Fitting an antibody Fv to an arginine-rich site on a RelE family toxin

An arginine-rich surface poses a mixed chemical problem. Each arginine ends in a flat, positively charged group that is costly to remove from water, yet carries it on a hydrocarbon stem, so a binder may meet it with an acid, a hydrogen bond or a nonpolar surface. The site here was such a surface, a largely helical patch on a type II toxin-antitoxin system RelE family toxin from an unclassified Thioalkalivibrio. All structures and binding effects described were computed, and none was measured.

Target sequence: MDARDGAFVMLPVGKPFSTLFFVYRLNYKKSALKCLARMPRGERQRVTGALSRLARDPDEPALDVRPLQGREGYRLRIGRWRVLFRRQDDDLIILVLDAGARGGIYK

Starting antibody Fv: VH: EVQLVESGGGLVQPGGSLRLSCAASEFISNEDDMSWVRQAPGKGLEWVSVIDTLGIKDYADSVKGRFTISRDNSKNTLYLQMNSLRAEDTGVYYCAREPAFQTHYWGQGTLVTVSS VL: DIQMTQSPSSLSASVGDRVTITCQASQDVSDYLNWYQQKPGKAPKLLIFDADDRATGVPSRFSASGSGTDFTFTISSLQPEDIATYYCHQYYYDPDTFGQGTRLEIK

The two are predicted to dock like this:
Amino acid sequence: MDARDGAFVMLPVGKPFSTLFFVYRLNYKKSALKCLARMPRGERQRVTGALSRLARDPDEPALDVRPLQGREGYRLRIGRWRVLFRRQDDDLIILVLDAGARGGIYK
Amino acid sequence: EVQLVESGGGLVQPGGSLRLSCAASEFISNEDDMSWVRQAPGKGLEWVSVIDTLGIKDYADSVKGRFTISRDNSKNTLYLQMNSLRAEDTGVYYCAREPAFQTHYWGQGTLVTVSS
Amino acid sequence: DIQMTQSPSSLSASVGDRVTITCQASQDVSDYLNWYQQKPGKAPKLLIFDADDRATGVPSRFSASGSGTDFTFTISSLQPEDIATYYCHQYYYDPDTFGQGTRLEIK
Repeated sequence: MDARDGAFVMLPVGKPFSTLFFVYRLNYKKSALKCLARMPRGERQRVTGALSRLARDPDEPALDVRPLQGREGYRLRIGRWRVLFRRQDDDLIILVLDAGARGGIYK
Repeated sequence: EVQLVESGGGLVQPGGSLRLSCAASEFISNEDDMSWVRQAPGKGLEWVSVIDTLGIKDYADSVKGRFTISRDNSKNTLYLQMNSLRAEDTGVYYCAREPAFQTHYWGQGTLVTVSS
Repeated sequence: DIQMTQSPSSLSASVGDRVTITCQASQDVSDYLNWYQQKPGKAPKLLIFDADDRATGVPSRFSASGSGTDFTFTISSLQPEDIATYYCHQYYYDPDTFGQGTRLEIK
């Protein structure tokens, strides 16, 4: 365990609702940003809103997240859109790798 | 609890400029869309501009080229730079924070009057 | 631009009445439609988001339905505090547009 004099506090697993949490940082690949920028604004708002919820709690049960088949990472579903991401839990980073519509019309 | 406070309104002549500010009482993440909505006296709501979580900006056709939206996350402040003002720009200007899938937060509005 | 047409423009009803307001979009906006209440001298308040979802704290007498181009907002039993102007708002297409408003009064 990296002990820093008062610089960092790690909350235990199973924390109560009243405890303070660290939020994950979202990092985007350029291809994901380009796909997001091409969406109609309302659809982009819903996708980025879901990504914000993911960053606050990657294990939130209301989010439609599944592991990818045959590769590292996860898929978040928002309506017709899919967002591919990886979690770097030690660094509190979510890497947004790609986004696209169901059926892959934009991939 | 989030409170939004607009400022910078006032009386200005046609062709003049104003800069509106919207300060938040709590952290404004760049993860929420932020908008300006206006209302002329006795009239309905008119969307003016949005800046989204990615920094993409959009404007109503009636203000394109004259108004610029921006935000400073370090100051928790949203701005609207209004140039080449016209009489039809008169109204109350609200800022709004629009998280997806939940309630929205609105300021109390600041009055802009464009008159000779 | 998408035109949003509300009907009626104004109406009077008695306490306890069922009130219905409609909103028609000039193009298909899917469920990217919100309903706002604005009381005199106040900022708008979101009541319904995404066609039929009630915002937190909104009483159950407020409901809405619809998708595509035809949307309906209902107050099941009108209360004195419901005196306001009601607006629909589409956010699927750029730019966002509001309906012209429906002024609701108590008889």

Residues were numbered sequentially along each chain, not by an antibody scheme. Binder residues are marked VH or VL, and the others belong to the target. Each mutant was made from the incumbent, the best design up to that point, and compared with it.

1. The first mutant carried VH Asp52Thr with VL Tyr92Asp/Asp94Glu. VH Asp52 had formed a salt bridge with target Arg44, VL Tyr92 had rested on Pro40 and Glu43 and hydrogen-bonded to the latter, and VL Asp94 had grazed Arg41. The variant was predicted to bind far less avidly than the incumbent. No reliable complex could be modelled. Losing a salt bridge and placing an acid beside Glu43 were both plausible causes, but their effects could not be separated.

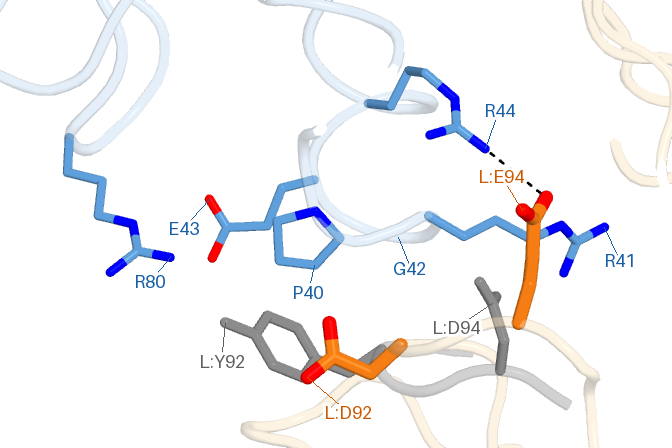
VL Tyr92Asp/Asp94Glu, with old side chains in gray, new ones in orange and target residues, including Pro40, Arg41 and Glu43, in blue. Throughout, dashed lines are the polar contacts of just the one model drawn; the text goes by what most predictions agree on, which may be fewer bonds.

2. VH Ile56Arg/Phe101Met replaced an isoleucine that lay against target Ala37 and Arg44 and a ring that lay against Arg46. The computed effect was a much looser hold on the target. The binder could not be placed with confidence, although an arginine introduced beside Arg44 suggested charge repulsion as one cause.

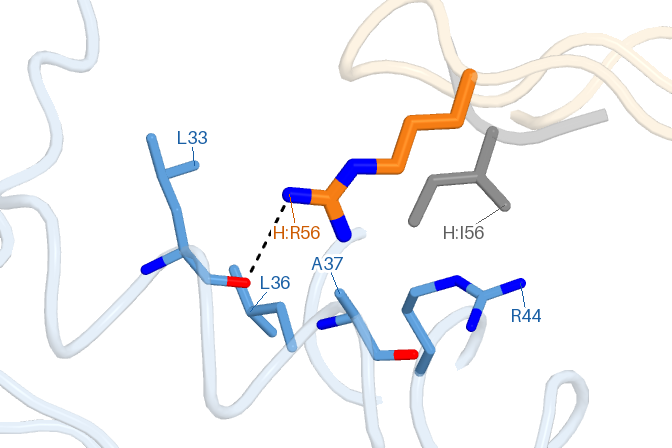
VH Ile56Arg with target Leu33, Leu36, Ala37 and Arg44.

3. VH Ile56Thr/Phe101Gln put neutral polar groups in place of the same two side chains, which had covered target Ala37, Arg44 and Arg46. Predicted binding was greatly diminished, and no dependable pose emerged. Since no charge had been added, the loss of nonpolar packing at one or both positions was the simpler explanation.

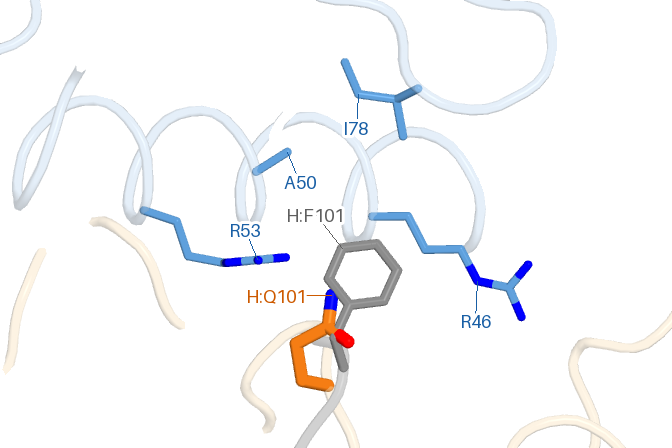
VH Phe101Gln with target Arg46, Ala50, Arg53 and Ile78.

4. VL Tyr32Thr shortened a side chain that had spanned target Gly42, Glu43 and Arg46. The mutation was expected to weaken the complex severely. The new contacts could not be established, but a single mutation tied the loss to this position. Threonine was probably too small to cover the stretch of helix that the ring had covered.

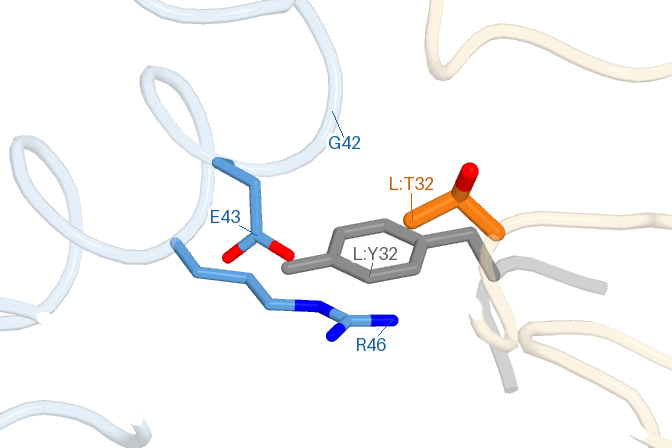
VL Tyr32Thr with target Gly42, Glu43 and Arg46.

5. VH Thr53Ala/Phe101Tyr was combined with VL Tyr32Phe. VH Thr53 had hydrogen-bonded to target Thr48, and both rings had touched Arg46. With these mutations present, the modelled hold stayed about the same, and the starting design remained the incumbent. VL Phe32 still covered Gly42, Glu43 and Arg46, VH Ala53 scarcely reached Thr48, and VH Tyr101 lay on Gly49 and Arg53. A backbone hydrogen bond appeared between VH Glu98 and Gln45, while one between VL Asp31 and Arg46 disappeared. Set beside mutant 4, this suggested that the ring at VL position 32 mattered more than its hydroxyl.

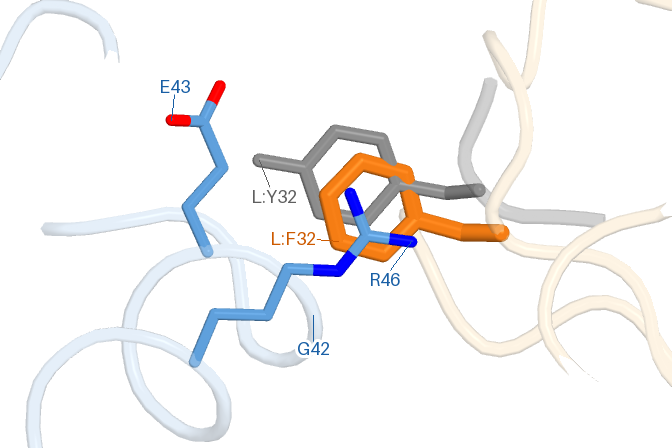
VL Tyr32Phe with target Gly42, Glu43 and Arg46.

6. VL Tyr32Gln/Tyr92Ile/Asp94Glu altered two tyrosines that together covered target Pro40, Gly42, Glu43 and Arg46, as well as an acid at the edge of Arg41. The mutations pushed predicted binding sharply downward and left no trustworthy pose. Flexible glutamine and branched isoleucine were presumably poor substitutes for flat rings, though no one mutation could be blamed.

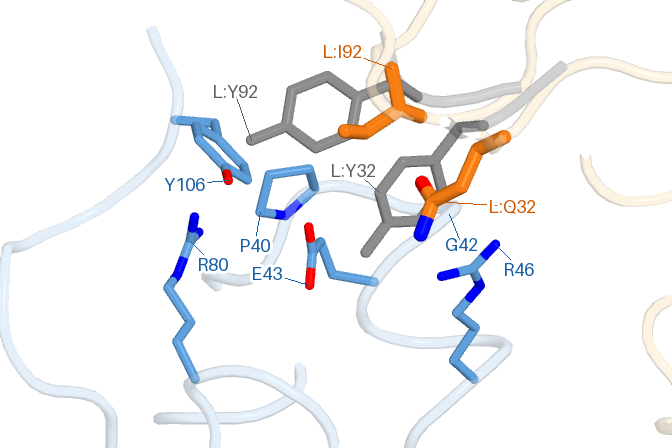
VL Tyr32Gln/Tyr92Ile with target residues including Pro40, Gly42, Glu43 and Arg46.

7. VH Ala100Gly with VL Tyr32Asp removed a methyl group that touched target Gln45 and the ring over Gly42, Glu43 and Arg46. This variant was predicted to bind much less avidly than the incumbent, and its position on the target was uncertain. Mutant 4 implied that losing the ring could have been enough. Repulsion from Glu43, or a loop loosened by glycine, may have added to the cost.

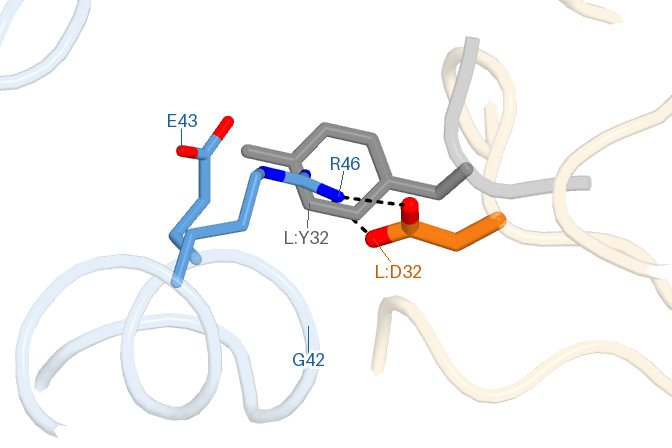
VL Tyr32Asp with target Gly42, Glu43 and Arg46.

8. VL Asp96Gln neutralized an acid that had formed a salt bridge with target Arg41. The computed hold was tighter, and this mutant became the incumbent. VL Gln96 only brushed Arg41, but VL Asp94 now formed a salt bridge with it. VH Phe101 gained contact with Arg53, while VH Asp33 lost its hydrogen bond to Gln45. Arg41 may have been surrounded by more acids than it could compensate, so that removing one eased their mutual repulsion and let a neighbor take over.

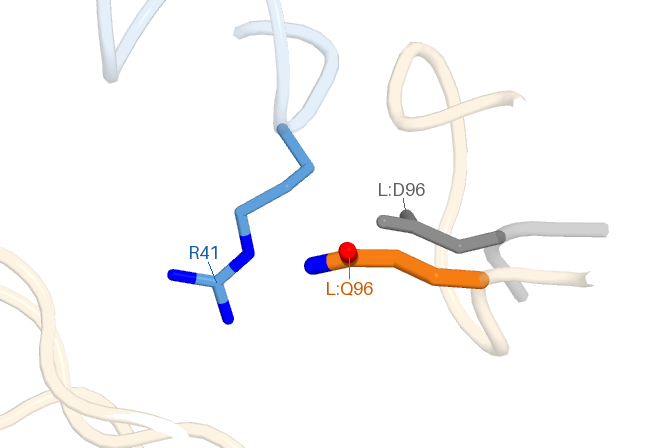
VL Asp96Gln with target Arg41.

9. VH Glu31Gln/Leu54Tyr changed a glutamate that met target Ser52 through packing and a backbone hydrogen bond, and a leucine that sat among Tyr28, Leu33, Leu36 and Thr48. Modelled binding was greatly diminished, with no well-defined complex to inspect. Tyrosine may have been too bulky or too polar for the leucine's largely hydrophobic niche, although the lost charge at VH position 31 could also have contributed.

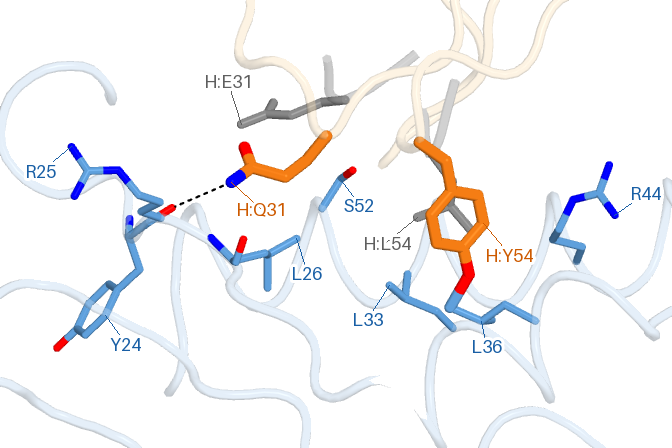
VH Glu31Gln/Leu54Tyr with target residues including Leu33, Leu36, Arg44 and Ser52.

10. VH Ser29Gln was paired with VL Tyr93Gln. The serine had just reached target Arg56, and the tyrosine had rested on Pro40. The pair was expected to strengthen the complex, and both mutations passed into the new incumbent. VH Gln29 made no lasting target contact, VL Gln93 grazed Arg41, and VL Tyr32 lost a hydrogen bond to Arg46. These contacts did not explain the gain.

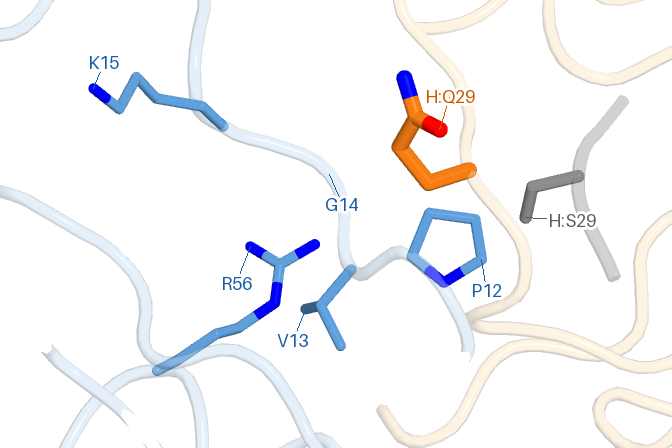
VH Ser29Gln with target residues including Val13, Lys15 and Arg56.

11. VH Asp52Ala/Leu54Met was combined with VL Tyr91Ser. In the incumbent, VH Asp52 bridged both target Arg41 and Arg44, and VH Leu54 touched Tyr28, Leu36 and Thr48. VL Tyr91 lay on Gly42 and Gln45, hydrogen-bonded to Arg46 and shared a main-chain hydrogen bond with Gly42. With all three mutations present, the hold was predicted to loosen drastically. No credible pose was obtained. Removing an acid that served two arginines was a likely cause, but it was not tested alone.

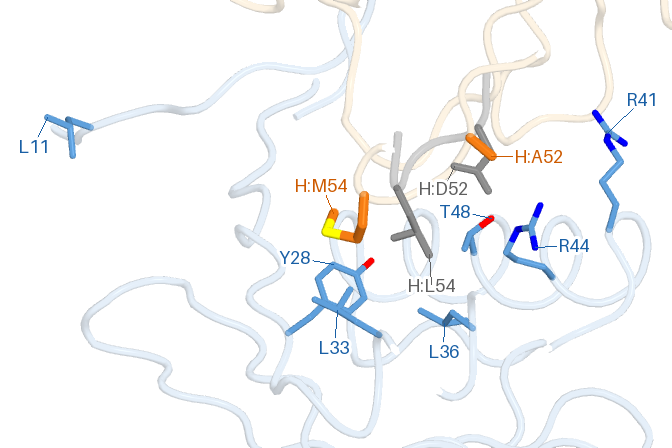
VH Asp52Ala/Leu54Met with target residues including Tyr28, Leu36, Arg41, Arg44 and Thr48.

12. VH Asp52Pro/Phe101Tyr was combined with VL Asp94Arg. Both aspartates had paired with target Arg41, VH Asp52 also with Arg44, and VH Phe101 had lain against Arg53 and Arg56. The combination drove computed binding far downward, and its contacts could not be assigned. Because VH Tyr101 had been tolerated in mutant 5, suspicion fell on the loss of two acids, the new positive charge near Arg41 and the backbone constraint of proline.

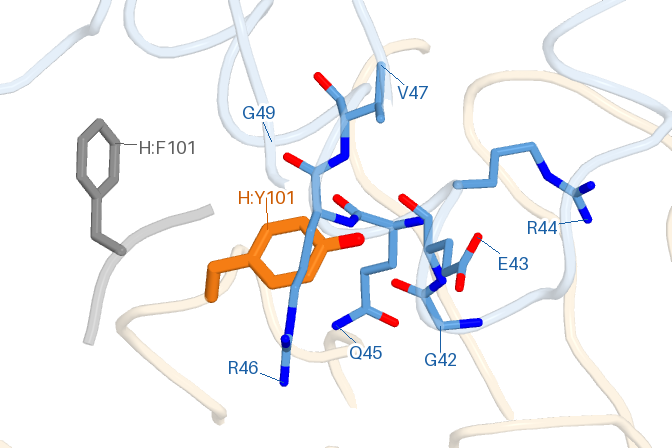
VH Phe101Tyr, with the mutant laid onto the incumbent's pose, and target residues including Gln45, Arg46 and Gly49.

13. VL Tyr91Lys replaced the ring that lay on target Gly42 and Gln45 and hydrogen-bonded to Arg46. The variant was predicted to bind more avidly than the incumbent and took its place. VL Lys91 kept the main-chain bond to Gly42 and formed a hydrogen bond to Gln45. Nearby, VH Glu98 gained a backbone hydrogen bond to Gln45, VH Ala100 shifted from Gly49 to Gln45, and VH Phe101 regained Arg46. A close approach of like charges between VH Arg97 and target Arg56 disappeared, as did the backbone bond between VL Asp31 and Arg46. The benefit probably came from a better fit around Gln45, enough to offset any cost of adding a cation at a basic site.

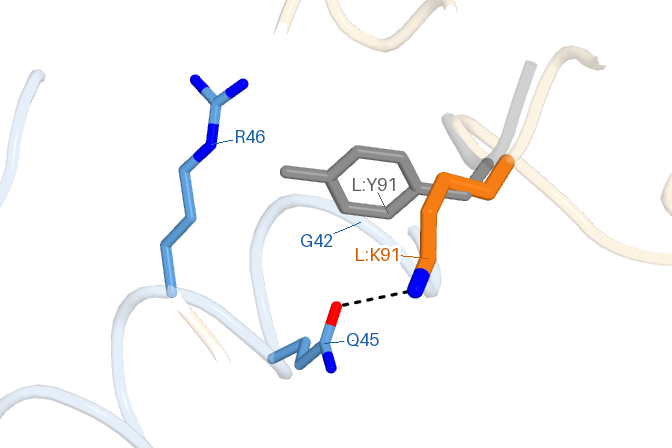
VL Tyr91Lys with target Gly42, Gln45 and Arg46.

14. VH Asp33Tyr enlarged a small acidic residue that touched target Gln45. The predicted hold was looser, and the incumbent was retained. VH Tyr33 lay against Arg41 and Gln45 and hydrogen-bonded to the Gln45 backbone. However, VH Ala100 lost contact with Gln45, VH Phe101 left Arg46, and VH Glu98 exchanged its backbone bond to Gln45 for another hydrogen bond to that residue. The ring seemed to make its contacts at the expense of the neighboring loop, and it also removed a negative charge near Arg41.

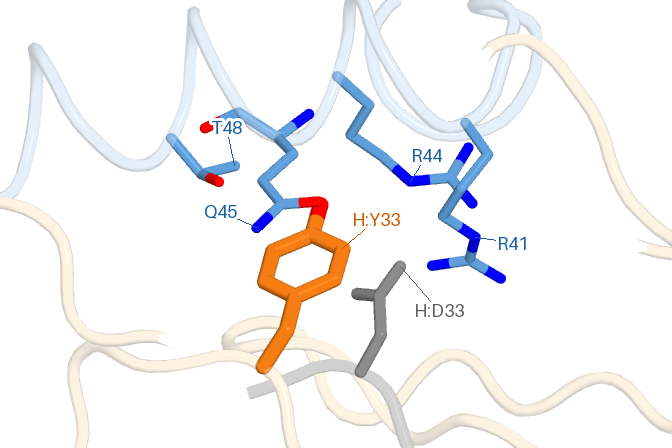
VH Asp33Tyr with target Arg41, Arg44, Gln45 and Thr48.

15. VL Ser30Lys/Tyr32Phe/Gln93Lys changed a serine with no stable target contact, a tyrosine that covered target Gly42, Glu43 and Arg46 and once again hydrogen-bonded to Arg46, and a glutamine that skimmed Arg41. Predicted binding was enhanced, and the mutant became the incumbent. VL Phe32 kept the packing without the hydrogen bond, VL Lys93 rested on Pro40, and VL Lys30 found no steady partner. Renewed contact with Pro40 may have helped, but the gain could not be assigned to any one mutation.

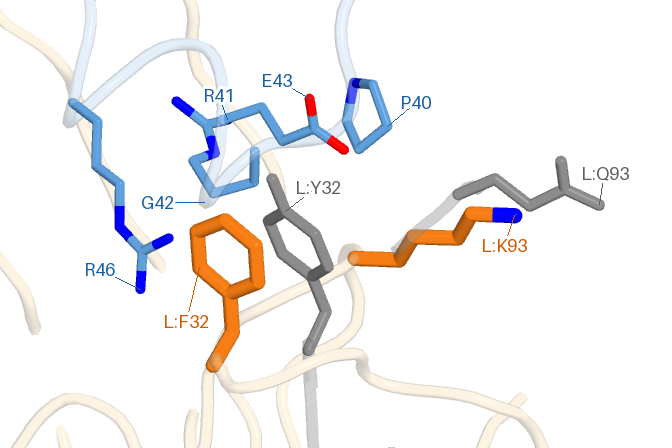
VL Tyr32Phe/Gln93Lys with target Pro40, Arg41, Gly42, Glu43 and Arg46.

Mutant 15 was the best design overall. Its interface was modelled with confidence, and it was predicted to bind far better than the starting Fv, from which it differed by VH Ser29Gln and VL Ser30Lys/Tyr32Phe/Tyr91Lys/Tyr93Lys/Asp96Gln.

Final design: VH: EVQLVESGGGLVQPGGSLRLSCAASEFIQNEDDMSWVRQAPGKGLEWVSVIDTLGIKDYADSVKGRFTISRDNSKNTLYLQMNSLRAEDTGVYYCAREPAFQTHYWGQGTLVTVSS VL: DIQMTQSPSSLSASVGDRVTITCQASQDVKDFLNWYQQKPGKAPKLLIFDADDRATGVPSRFSASGSGTDFTFTISSLQPEDIATYYCHQKYKDPQTFGQGTRLEIK

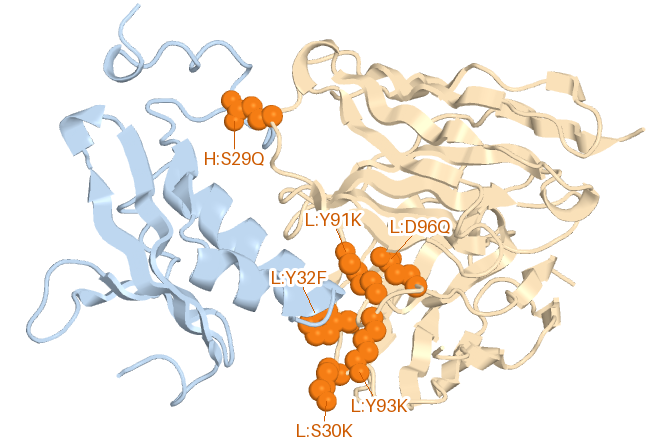
The whole final complex, with the target in pale blue, the binder in pale orange and side chains that differ from the start as orange spheres.

Against this target, the predictions favored well-placed acids over sheer negative charge. In the final model, VH Asp52 paired with Arg41 and Arg44, VL Asp94 with Arg41, VL Asp31 and VL Asp50 with Arg46, and VH Glu31 with Arg56. At VL position 96, neutral glutamine was preferred to a further acid.

They also favored an aromatic ring at VL position 32, where phenylalanine sufficed to cover Gly42, Glu43 and Arg46, and lysine over tyrosine at VL position 91, where it hydrogen-bonded to Gln45. Further packing came from the rings of VL Tyr92 on Pro40 and Glu43 and VH Phe101 on Arg53, and from the aliphatic VH Leu54 and VH Ile56 around Leu36 and Ala37. The case for keeping these four, like that for VH Asp52 and VL Asp94, rested on modelled contacts and combined mutations alone.

The predictions argued against small or polar nonaromatic residues at VL position 32 and against tyrosine at VH position 33. They also disfavored every combination that removed VH Asp52 or replaced VH Leu54, VH Ile56 or VL Tyr92.